The target is a transmembrane protein from Paramecium, possibly a single domain of it.

Target sequence: MINQYIEIIQQLRLIKIEQLLLQKLIYKLANQLRHFQEFRMLKKFNKQTTRIIQSCTQQIKENSLQGPEVIEQIEKTQSFLLTLSYIITGNIKRKLLIQFQLLTFGAISRIQACFDHIKNIINQMEQGKTSTNPQIIS

Starting binder: MKDFDDLSQDQKFSLFSQVDSIAESYQELKNHGDGKHKKDVIKALKKLIKIFEPYAKKSGNEILKFTVKVLKEMLKELQ

The two are predicted to dock like this:
């Protein structure tokens, strides 16, 4: 369990690094293309991601990780990332700065991989609880 | 062929590092103009499209489809 918590914290740090990169890239795209939709979805993603990082870190400190609830929050945040991807892709005629579109997809993909890894760790921990908690009866 | 989602985190990061490298090379090419680097970037783009396209076709991961779409547009712009 402690090794699993350490690994979750490491993934949250990677998410934070990629979140900051994504923010920089979206600001560059939005400023050059004068689009507000990217900013609004980025704000929602940033707010939710910050909330996950803070609450998950605090729950780990308290040894009270709420696995199913964290997974649900992660999946909502992953949906925001996918929506952001659609917004970025939605006008291929915006050929200017297409290299930054690729960089944003890289950052988004790495964040999604980190969230998937955290979900896998949490699922393993929940399976361990089922095996060691006889109160869970059909 | 394995699904993209079955790749390790390290393998996924490695693939998208190659995409990042191409995006940066494309930006350098646009800043400095034509030359031998343009041919190298085109070759690398074709290689990455060949790697990613099977993953994008097989996977439900929409970001892979977007990545291939932009790589193809980037290649079109250079040709």
């Amino acid at each position: 369990m402690i090794n699993q918590y350490i690994e979750i914290i490491q993934q949250l740090r990677l998410i934070k690094i990629e979140q900051l990169l994504l923010q920089k890239l979206i600001y560059k795209l939005a400023n050059q293309l004068r689009h507000f939709q990217e900013f609004r979805m980025l704000k929602k993603f940033n707010k939710q991601t910050t909330r996950i990082i803070q609450s998950c870190t605090q729950q780990i400190k308290e040894n009270s990780l709420q696995g199913p609830e964290v997974i649900e929050q992660i999946e909502k945040t992953q949906s925001f990332l996918l929506t952001l991807s659609y917004i970025i892709t939605g006008n291929i005629k915006r050929k200017l700065l297409i290299q930054f579109q690729l960089l944003t997809f890289g950052a988004i993909s790495r964040i999604q991989a980190c969230f998937d890894h955290i979900k896998n760790i949490i699922n393993q921990m929940e399976q361990g609880k089922t095996s060691t908690n006889p109160q869970i009866i059909s | 062929m394995k699904d993209f989602d079955d790749l390790s985190q390290d393998q996924k990061f490695s693939l998208f590092s190659q995409v990042d490298s191409i995006a940066e090379s494309y930006q350098e090419l646009k800043n400095h103009g034509d030359g031998k680097h343009k041919k190298d970037v085109i070759k690398a783009l074709k290689k990455l499209i060949k790697i990613f396209e099977p993953y994008a076709k097989k996977s439900g991961n929409e970001i892979l489809k977007f990545t291939v779409k932009v790589l193809k547009e980037m290649l079109k712009e250079l040709q």

All structures and effects on binding here are computed predictions, presumably reasonable but never measured.

## Mutant 1

Do Gln9→Phe and Phe16→Tyr, both in helix 1 of the starting binder, reduce its predicted affinity?

Result: Yes, sharply, so the starting binder remains our reference. There, Gln9 hydrogen-bonds to target Gln11, and Phe16 lies against target Gly106 and Ser109. The mutant cannot be placed reliably, leaving the cause open.

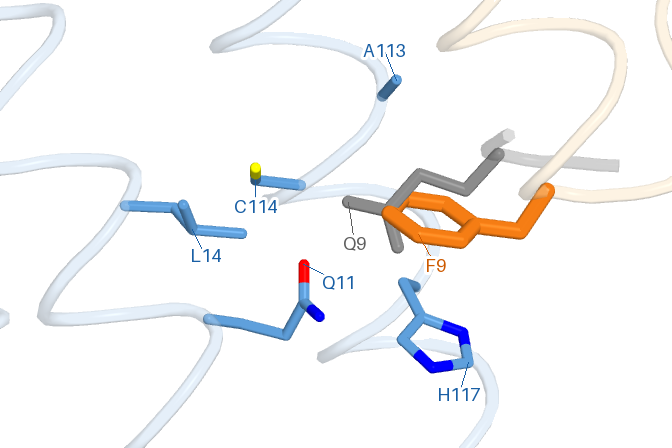
Gln9→Phe near target Gln11 and His117, with the old side chain gray, the new one orange and target residues blue. In every panel, a dashed line is a polar contact in that particular model; the description keeps to bonds found in a majority of the models.

## Mutant 2

Would you estimate that Phe13→Tyr in helix 1, with Thr67→Ile in helix 3, strengthens, weakens or preserves binding?

Result: Weakens it greatly, by this estimate. Phe13 rests on target Arg110 and Cys114, while Thr67 grazes target Leu102 and Phe105. An added hydroxyl or extra bulk might fit poorly, but no dependable pose emerges.

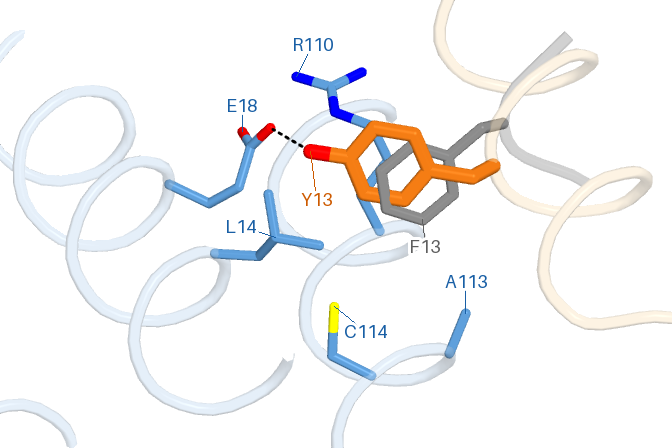
Phe13→Tyr near target Leu14, Arg110 and Cys114.

## Mutant 3

Which should bind more tightly, the reference or a mutant with Ala23→Val and Val70→Thr?

Result: The reference, by a wide predicted margin. Val23 keeps alanine's contacts with target Gln99, Leu102 and Leu103. Thr70 still meets target Ile98 and Leu102 but loses Phe105. Crowding at 23 or a hydroxyl among greasy neighbours at 70 could be responsible.

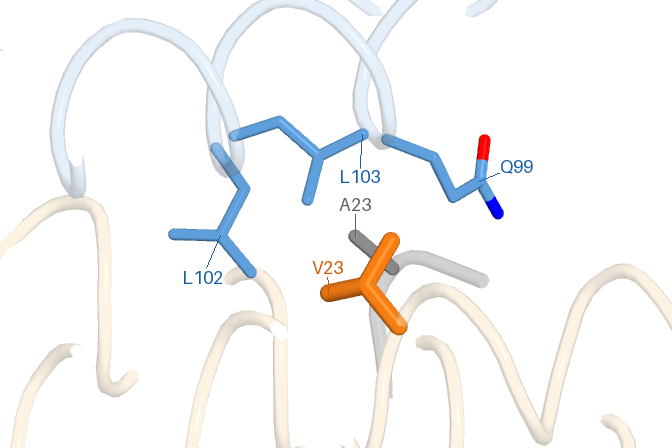
Ala23→Val beside target Gln99, Leu102 and Leu103.

## Mutant 4

Do Glu62→Lys and Lys69→Tyr, in helix 3, lower the predicted affinity?

Result: Yes, severely. Position 62 keeps touching target Tyr86. Tyr69 reaches target Ile92, whereas lysine only brushes target Thr89. Binder Glu77 stops packing against target Lys95, but these shifts hardly explain so large a loss.

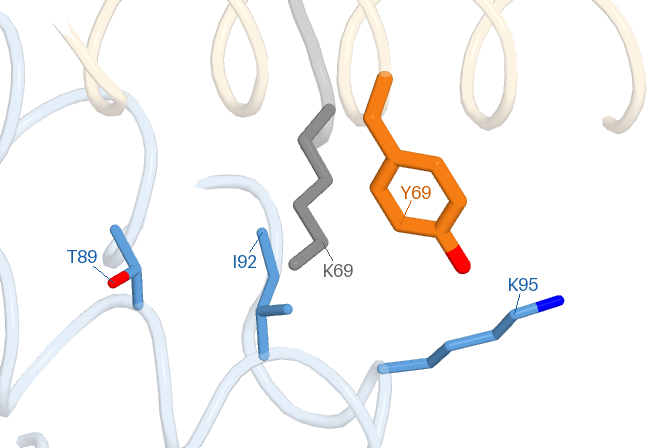
Lys69→Tyr near target Thr89, Ile92 and Lys95.

## Mutant 5

What is your estimate for Phe16→Trp with Glu62→Pro: stronger, weaker or unchanged binding?

Result: Stronger, by this estimate, and both changes enter the reference. The larger ring of Trp16 keeps target Gly106 and Ser109, adds Phe105 and hydrogen-bonds to Ser109. Pro62 meets target Ser85 and Thr89 as well as Tyr86, and proline often suits the start of a helix. Either change could supply the gain.

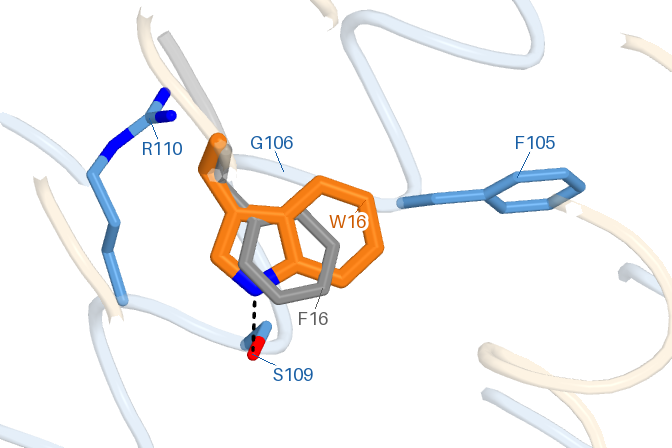
Phe16→Trp beside target Phe105, Gly106 and Ser109.

## Mutant 6

Compare Ser17→Asn plus Glu24→Asn with the new reference: which binds more tightly in the prediction?

Result: The mutant, which becomes the reference. Neither old helix 1 residue has a steady partner, whereas Asn17 hydrogen-bonds to target Arg110 and Asn24 to target Gln99. These amides plausibly outweigh Trp16 losing its hydrogen bond and its contact with target Phe105.

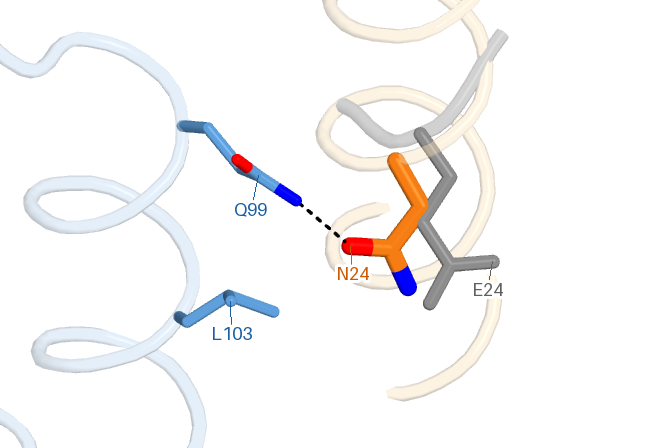
Glu24→Asn near target Gln99 and Leu103.

## Mutant 7

Do Lys69→Ala and Leu71→Met reduce the expected affinity?

Result: No, it stays about level, and the reference stands. Position 69 has no steady contact either way. Met71 settles against target Leu102, which leucine only skims, while binder Lys12 loses a salt bridge to target Asp116. The effects may cancel.

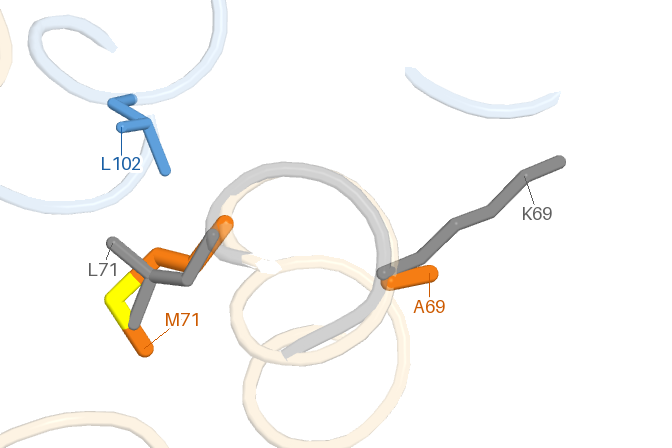
Leu71→Met and Lys69→Ala, with target Leu102.

## Mutant 8

Would you expect Trp16→Asn with Asp20→Ile to strengthen, weaken or preserve binding?

Result: Weaken it drastically, by this estimate. Trp16 covers target Gly106 and Ser109, and Asp20 touches target Leu103 and pairs with Arg110. The mutant has no trustworthy pose, but removing both ring and charge probably strips helix 1 of important anchoring.

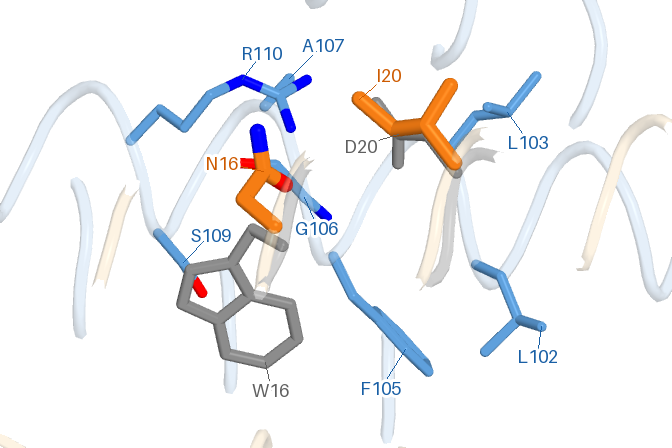
Asp20→Ile and Trp16→Asn laid onto the reference pose, near target Leu103, Gly106, Ser109 and Arg110.

## Mutant 9

Which is predicted to hold the target better, Phe13→Tyr with Trp16→His, or the reference?

Result: The reference. Tyr13 keeps target Arg110 and Cys114 but loses Ala113. His16 retains tryptophan's partners and even hydrogen-bonds to target Ser109. A more polar ring at 13 or a smaller one at 16 may cost more than that bond returns.

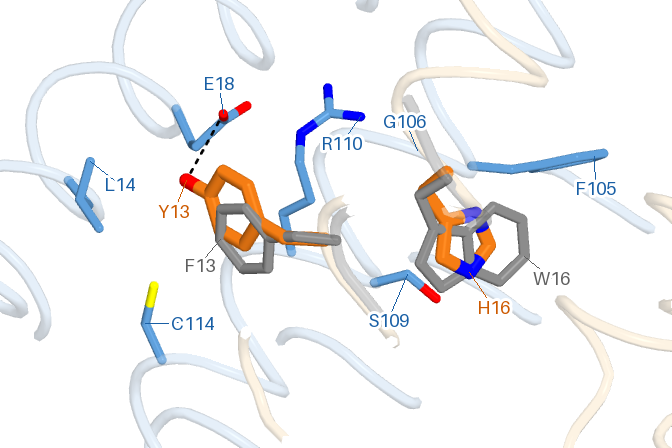
Phe13→Tyr and Trp16→His near target Ser109, Arg110 and Cys114.

## Mutant 10

Do Phe13→Leu and Ile63→Phe reduce the modelled affinity?

Result: Yes, greatly. Leu13 keeps only target Arg110, giving up Ala113 and Cys114. In helix 3, Phe63 loses target Ile108 while spreading onto Leu82, Tyr86 and Thr89. Leucine may underfill one site, or phenylalanine overfill the other.

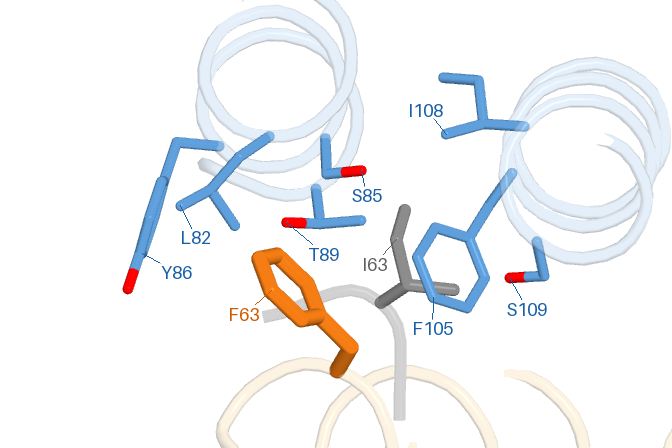
Ile63→Phe among target Leu82, Ser85, Tyr86, Phe105 and Ile108.

## Mutant 11

What would you estimate for Gln9→Ser with Ile63→Val: a gain in binding, a loss or neither?

Result: A large loss, by this estimate. Ser9 drops the hydrogen bond to target Gln11 and scarcely reaches His117. Val63 keeps target Phe105 but loses Ser85 and Ile108. Binder Gly60 and Pro62 also lose contacts, suggesting that this whole corner loosens.

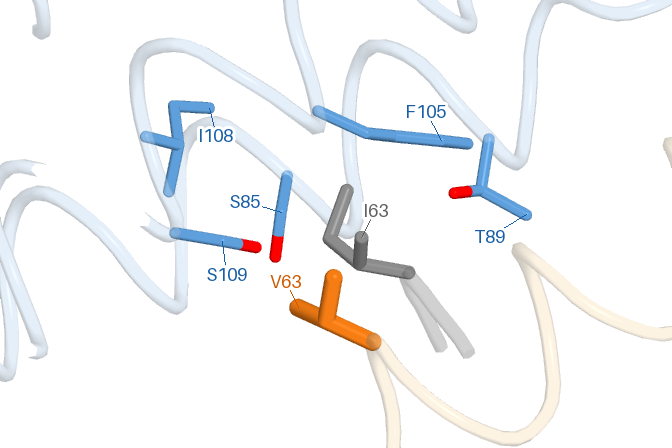
Ile63→Val near target Ser85, Phe105 and Ile108.

## Mutant 12

Set Pro62→Val plus Ile63→Met against the reference: which has the higher predicted affinity?

Result: The reference does. Met63 keeps isoleucine's partners, but Val62 loses target Ser85, and the backbone hydrogen bond from binder Gly60 to target Tyr86 disappears. The more rigid original pair may position the start of helix 3 better.

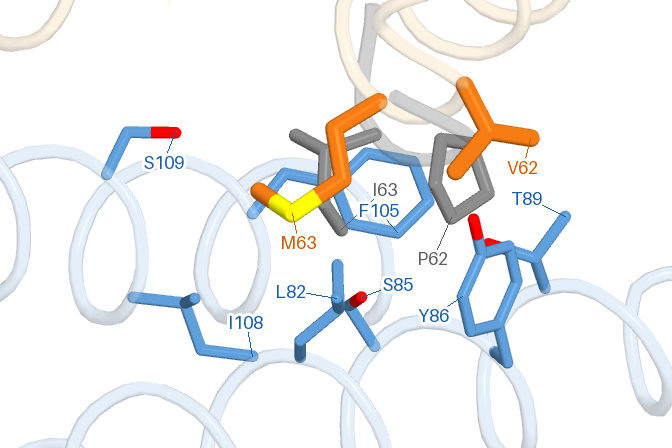
Ile63→Met and Pro62→Val near target Ser85, Tyr86 and Phe105.

## Mutant 13

Do Phe4→Tyr and Phe66→Met lower the predicted affinity?

Result: No, they raise it, and both join the reference. Loop residue 4 goes from no steady contact to brushing target Ser109. Met66 keeps target Thr89 and Phe105 and adds Arg94, while binder Trp16 regains target Phe105. Flexible methionine may let the helices settle better, though its share is not isolated.

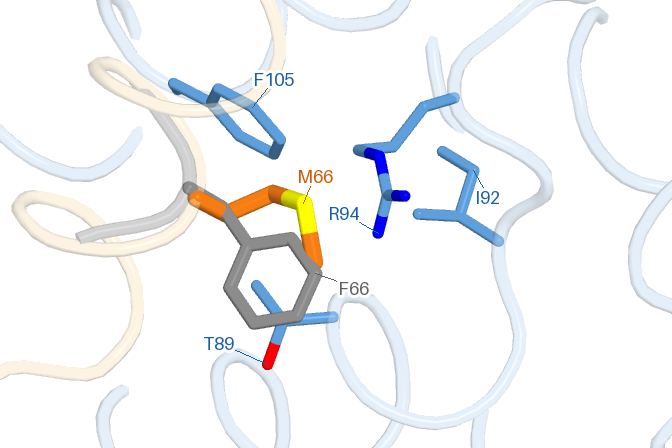
Phe66→Met beside target Thr89, Arg94 and Phe105.

## Mutant 14

By your best estimate, do Lys12→Arg and Asp20→Tyr strengthen, weaken or preserve binding?

Result: They weaken it in the prediction. Arg12 stays on target Ala113 and adds a salt bridge to Asp116. Tyr20 keeps target Leu103 but forfeits the bridge to Arg110, which also loses its hydrogen bond with binder Asn17. The new pairing apparently cannot replace that network.

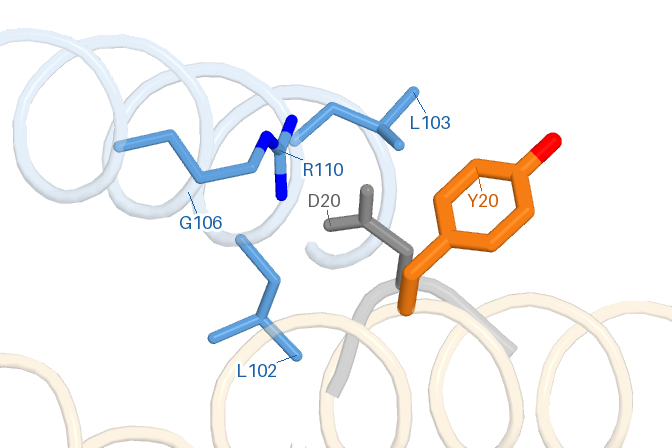
Asp20→Tyr near target Leu103 and Arg110.

## Mutant 15

Which should bind more tightly, Gly60→Pro with Ile63→Val, or the reference?

Result: Neither; the predictions look equivalent, so the reference stays. Loop residue 60 loses its backbone hydrogen bond to target Tyr86, and Val63 again keeps only target Phe105. New helix 1 contacts with target Gln99 and Leu103 may compensate. Valine at 63 is evidently not always costly.

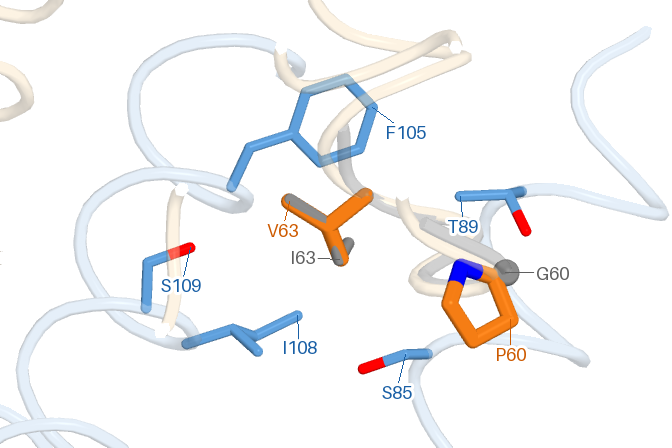
Ile63→Val and Gly60→Pro, with target Ser85, Phe105 and Ile108.

## Mutant 16

Do Gln9→Ser and Lys69→Pro reduce the computed affinity?

Result: No, they leave it about as is, and neither is kept. Ser9 retains target His117 but loses Gln11 and Ala113. Pro69 gives up contact with target Arg94, yet also removes a positive charge beside it, perhaps an even trade. Both changes from mutant 11 are thus tolerated separately, in other settings.

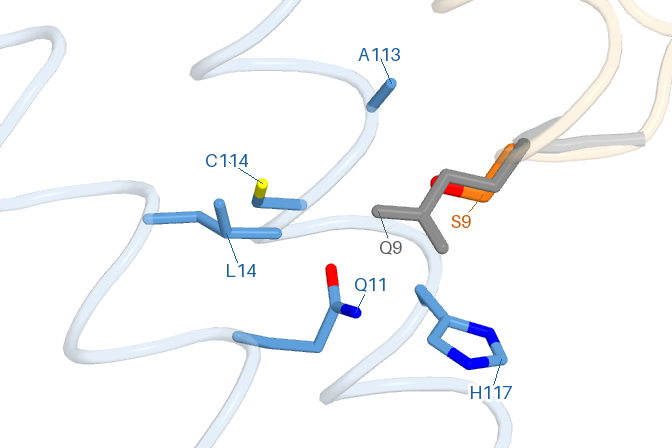
Gln9→Ser near target Gln11, Ala113 and His117.

## Mutant 17

Would you estimate stronger, weaker or similar binding for Phe13→Glu with Lys69→Gln?

Result: Weaker, by this estimate. Phe13 nestles among target Leu14, Arg110, Ala113 and Cys114, a patch Glu13 hardly reaches, while Gln69 leaves target Arg94. Since Lys69 can be replaced without predicted loss, the missing ring is the likelier cause.

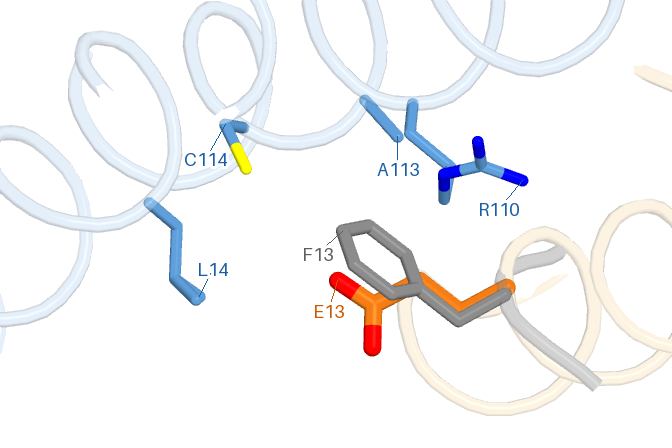
Phe13→Glu near target Leu14, Arg110, Ala113 and Cys114.

## Mutant 18

Compare Gln9→Arg plus Val70→Ile with the reference: which is the tighter predicted binder?

Result: Neither, and the reference is retained. Arg9 keeps target Ala113 and His117 without the Gln11 hydrogen bond. Ile70 holds target Leu102 and trades Arg94 for Ile98, Gln101 and Phe105. The extra packing may merely offset what is lost.

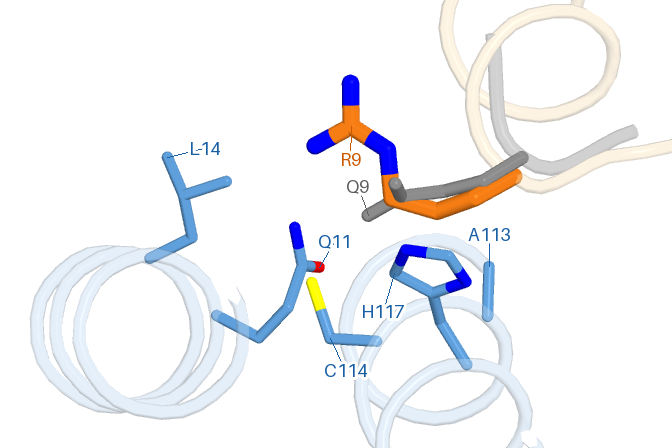
Gln9→Arg near target Gln11, Ala113 and His117.

## Mutant 19

Do Asn17→Tyr and Tyr26→Trp reduce the predicted affinity?

Result: No, it is essentially unchanged, and neither change is adopted. Tyr17 leans on target Arg110 instead of hydrogen-bonding to it, possibly a fair exchange. Trp26, like tyrosine, touches target Ile98, so its larger ring finds no new partner.

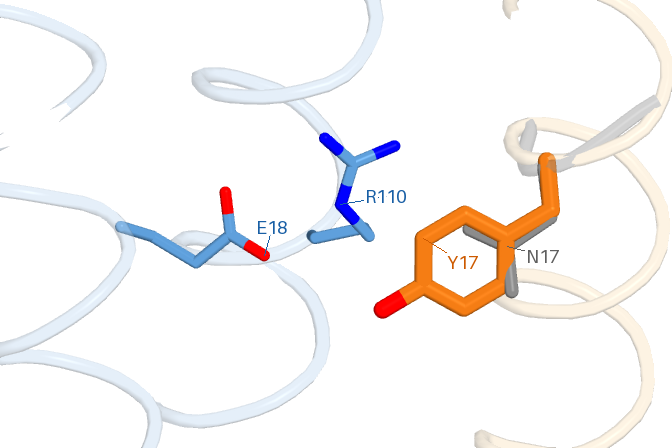
Asn17→Tyr near target Glu18 and Arg110.

## What the target asks of a binder

The best design is mutant 13, predicted to bind far better than the start. It carries Phe4→Tyr, Phe16→Trp, Ser17→Asn, Glu24→Asn, Glu62→Pro and Phe66→Met.

Final binder: MKDYDDLSQDQKFSLWNQVDSIANSYQELKNHGDGKHKKDVIKALKKLIKIFEPYAKKSGNPILKMTVKVLKEMLKELQ

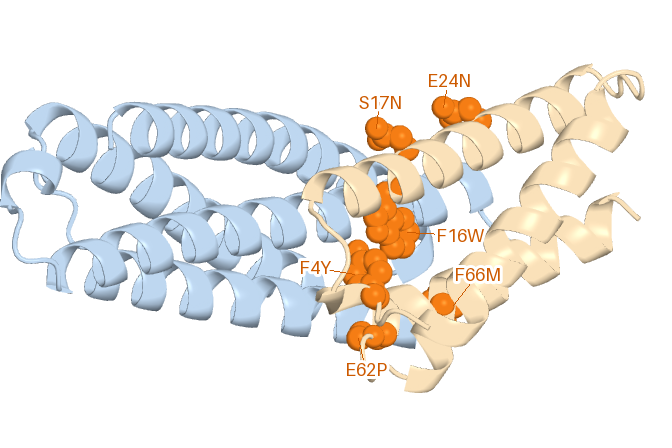
The final complex, with the target pale blue, the binder pale orange and side chains that differ from the start as orange spheres.

Because changes come in pairs, preferences at single positions are inferences. On binder helix 1, the predictions favor phenylalanine at 13 against target Arg110 and Cys114, and a large aromatic at 16 over target Gly106. They also favor polar partners: binder Asp20 and Asn17 for target Arg110, and binder Asn24 for target Gln99.

On binder helix 3, they favor proline at 62, a branched aliphatic at 63, methionine at 66 and a nonpolar residue at 70, together covering the target around Tyr86, Leu102 and Phe105. Binder positions 9, 17, 26, 69 and 71 allow some variation.

The predictions argue against smaller or more polar residues at binder positions 13 and 16, losing the acid at 20, a bulky ring at 63 and a hydroxyl at 70.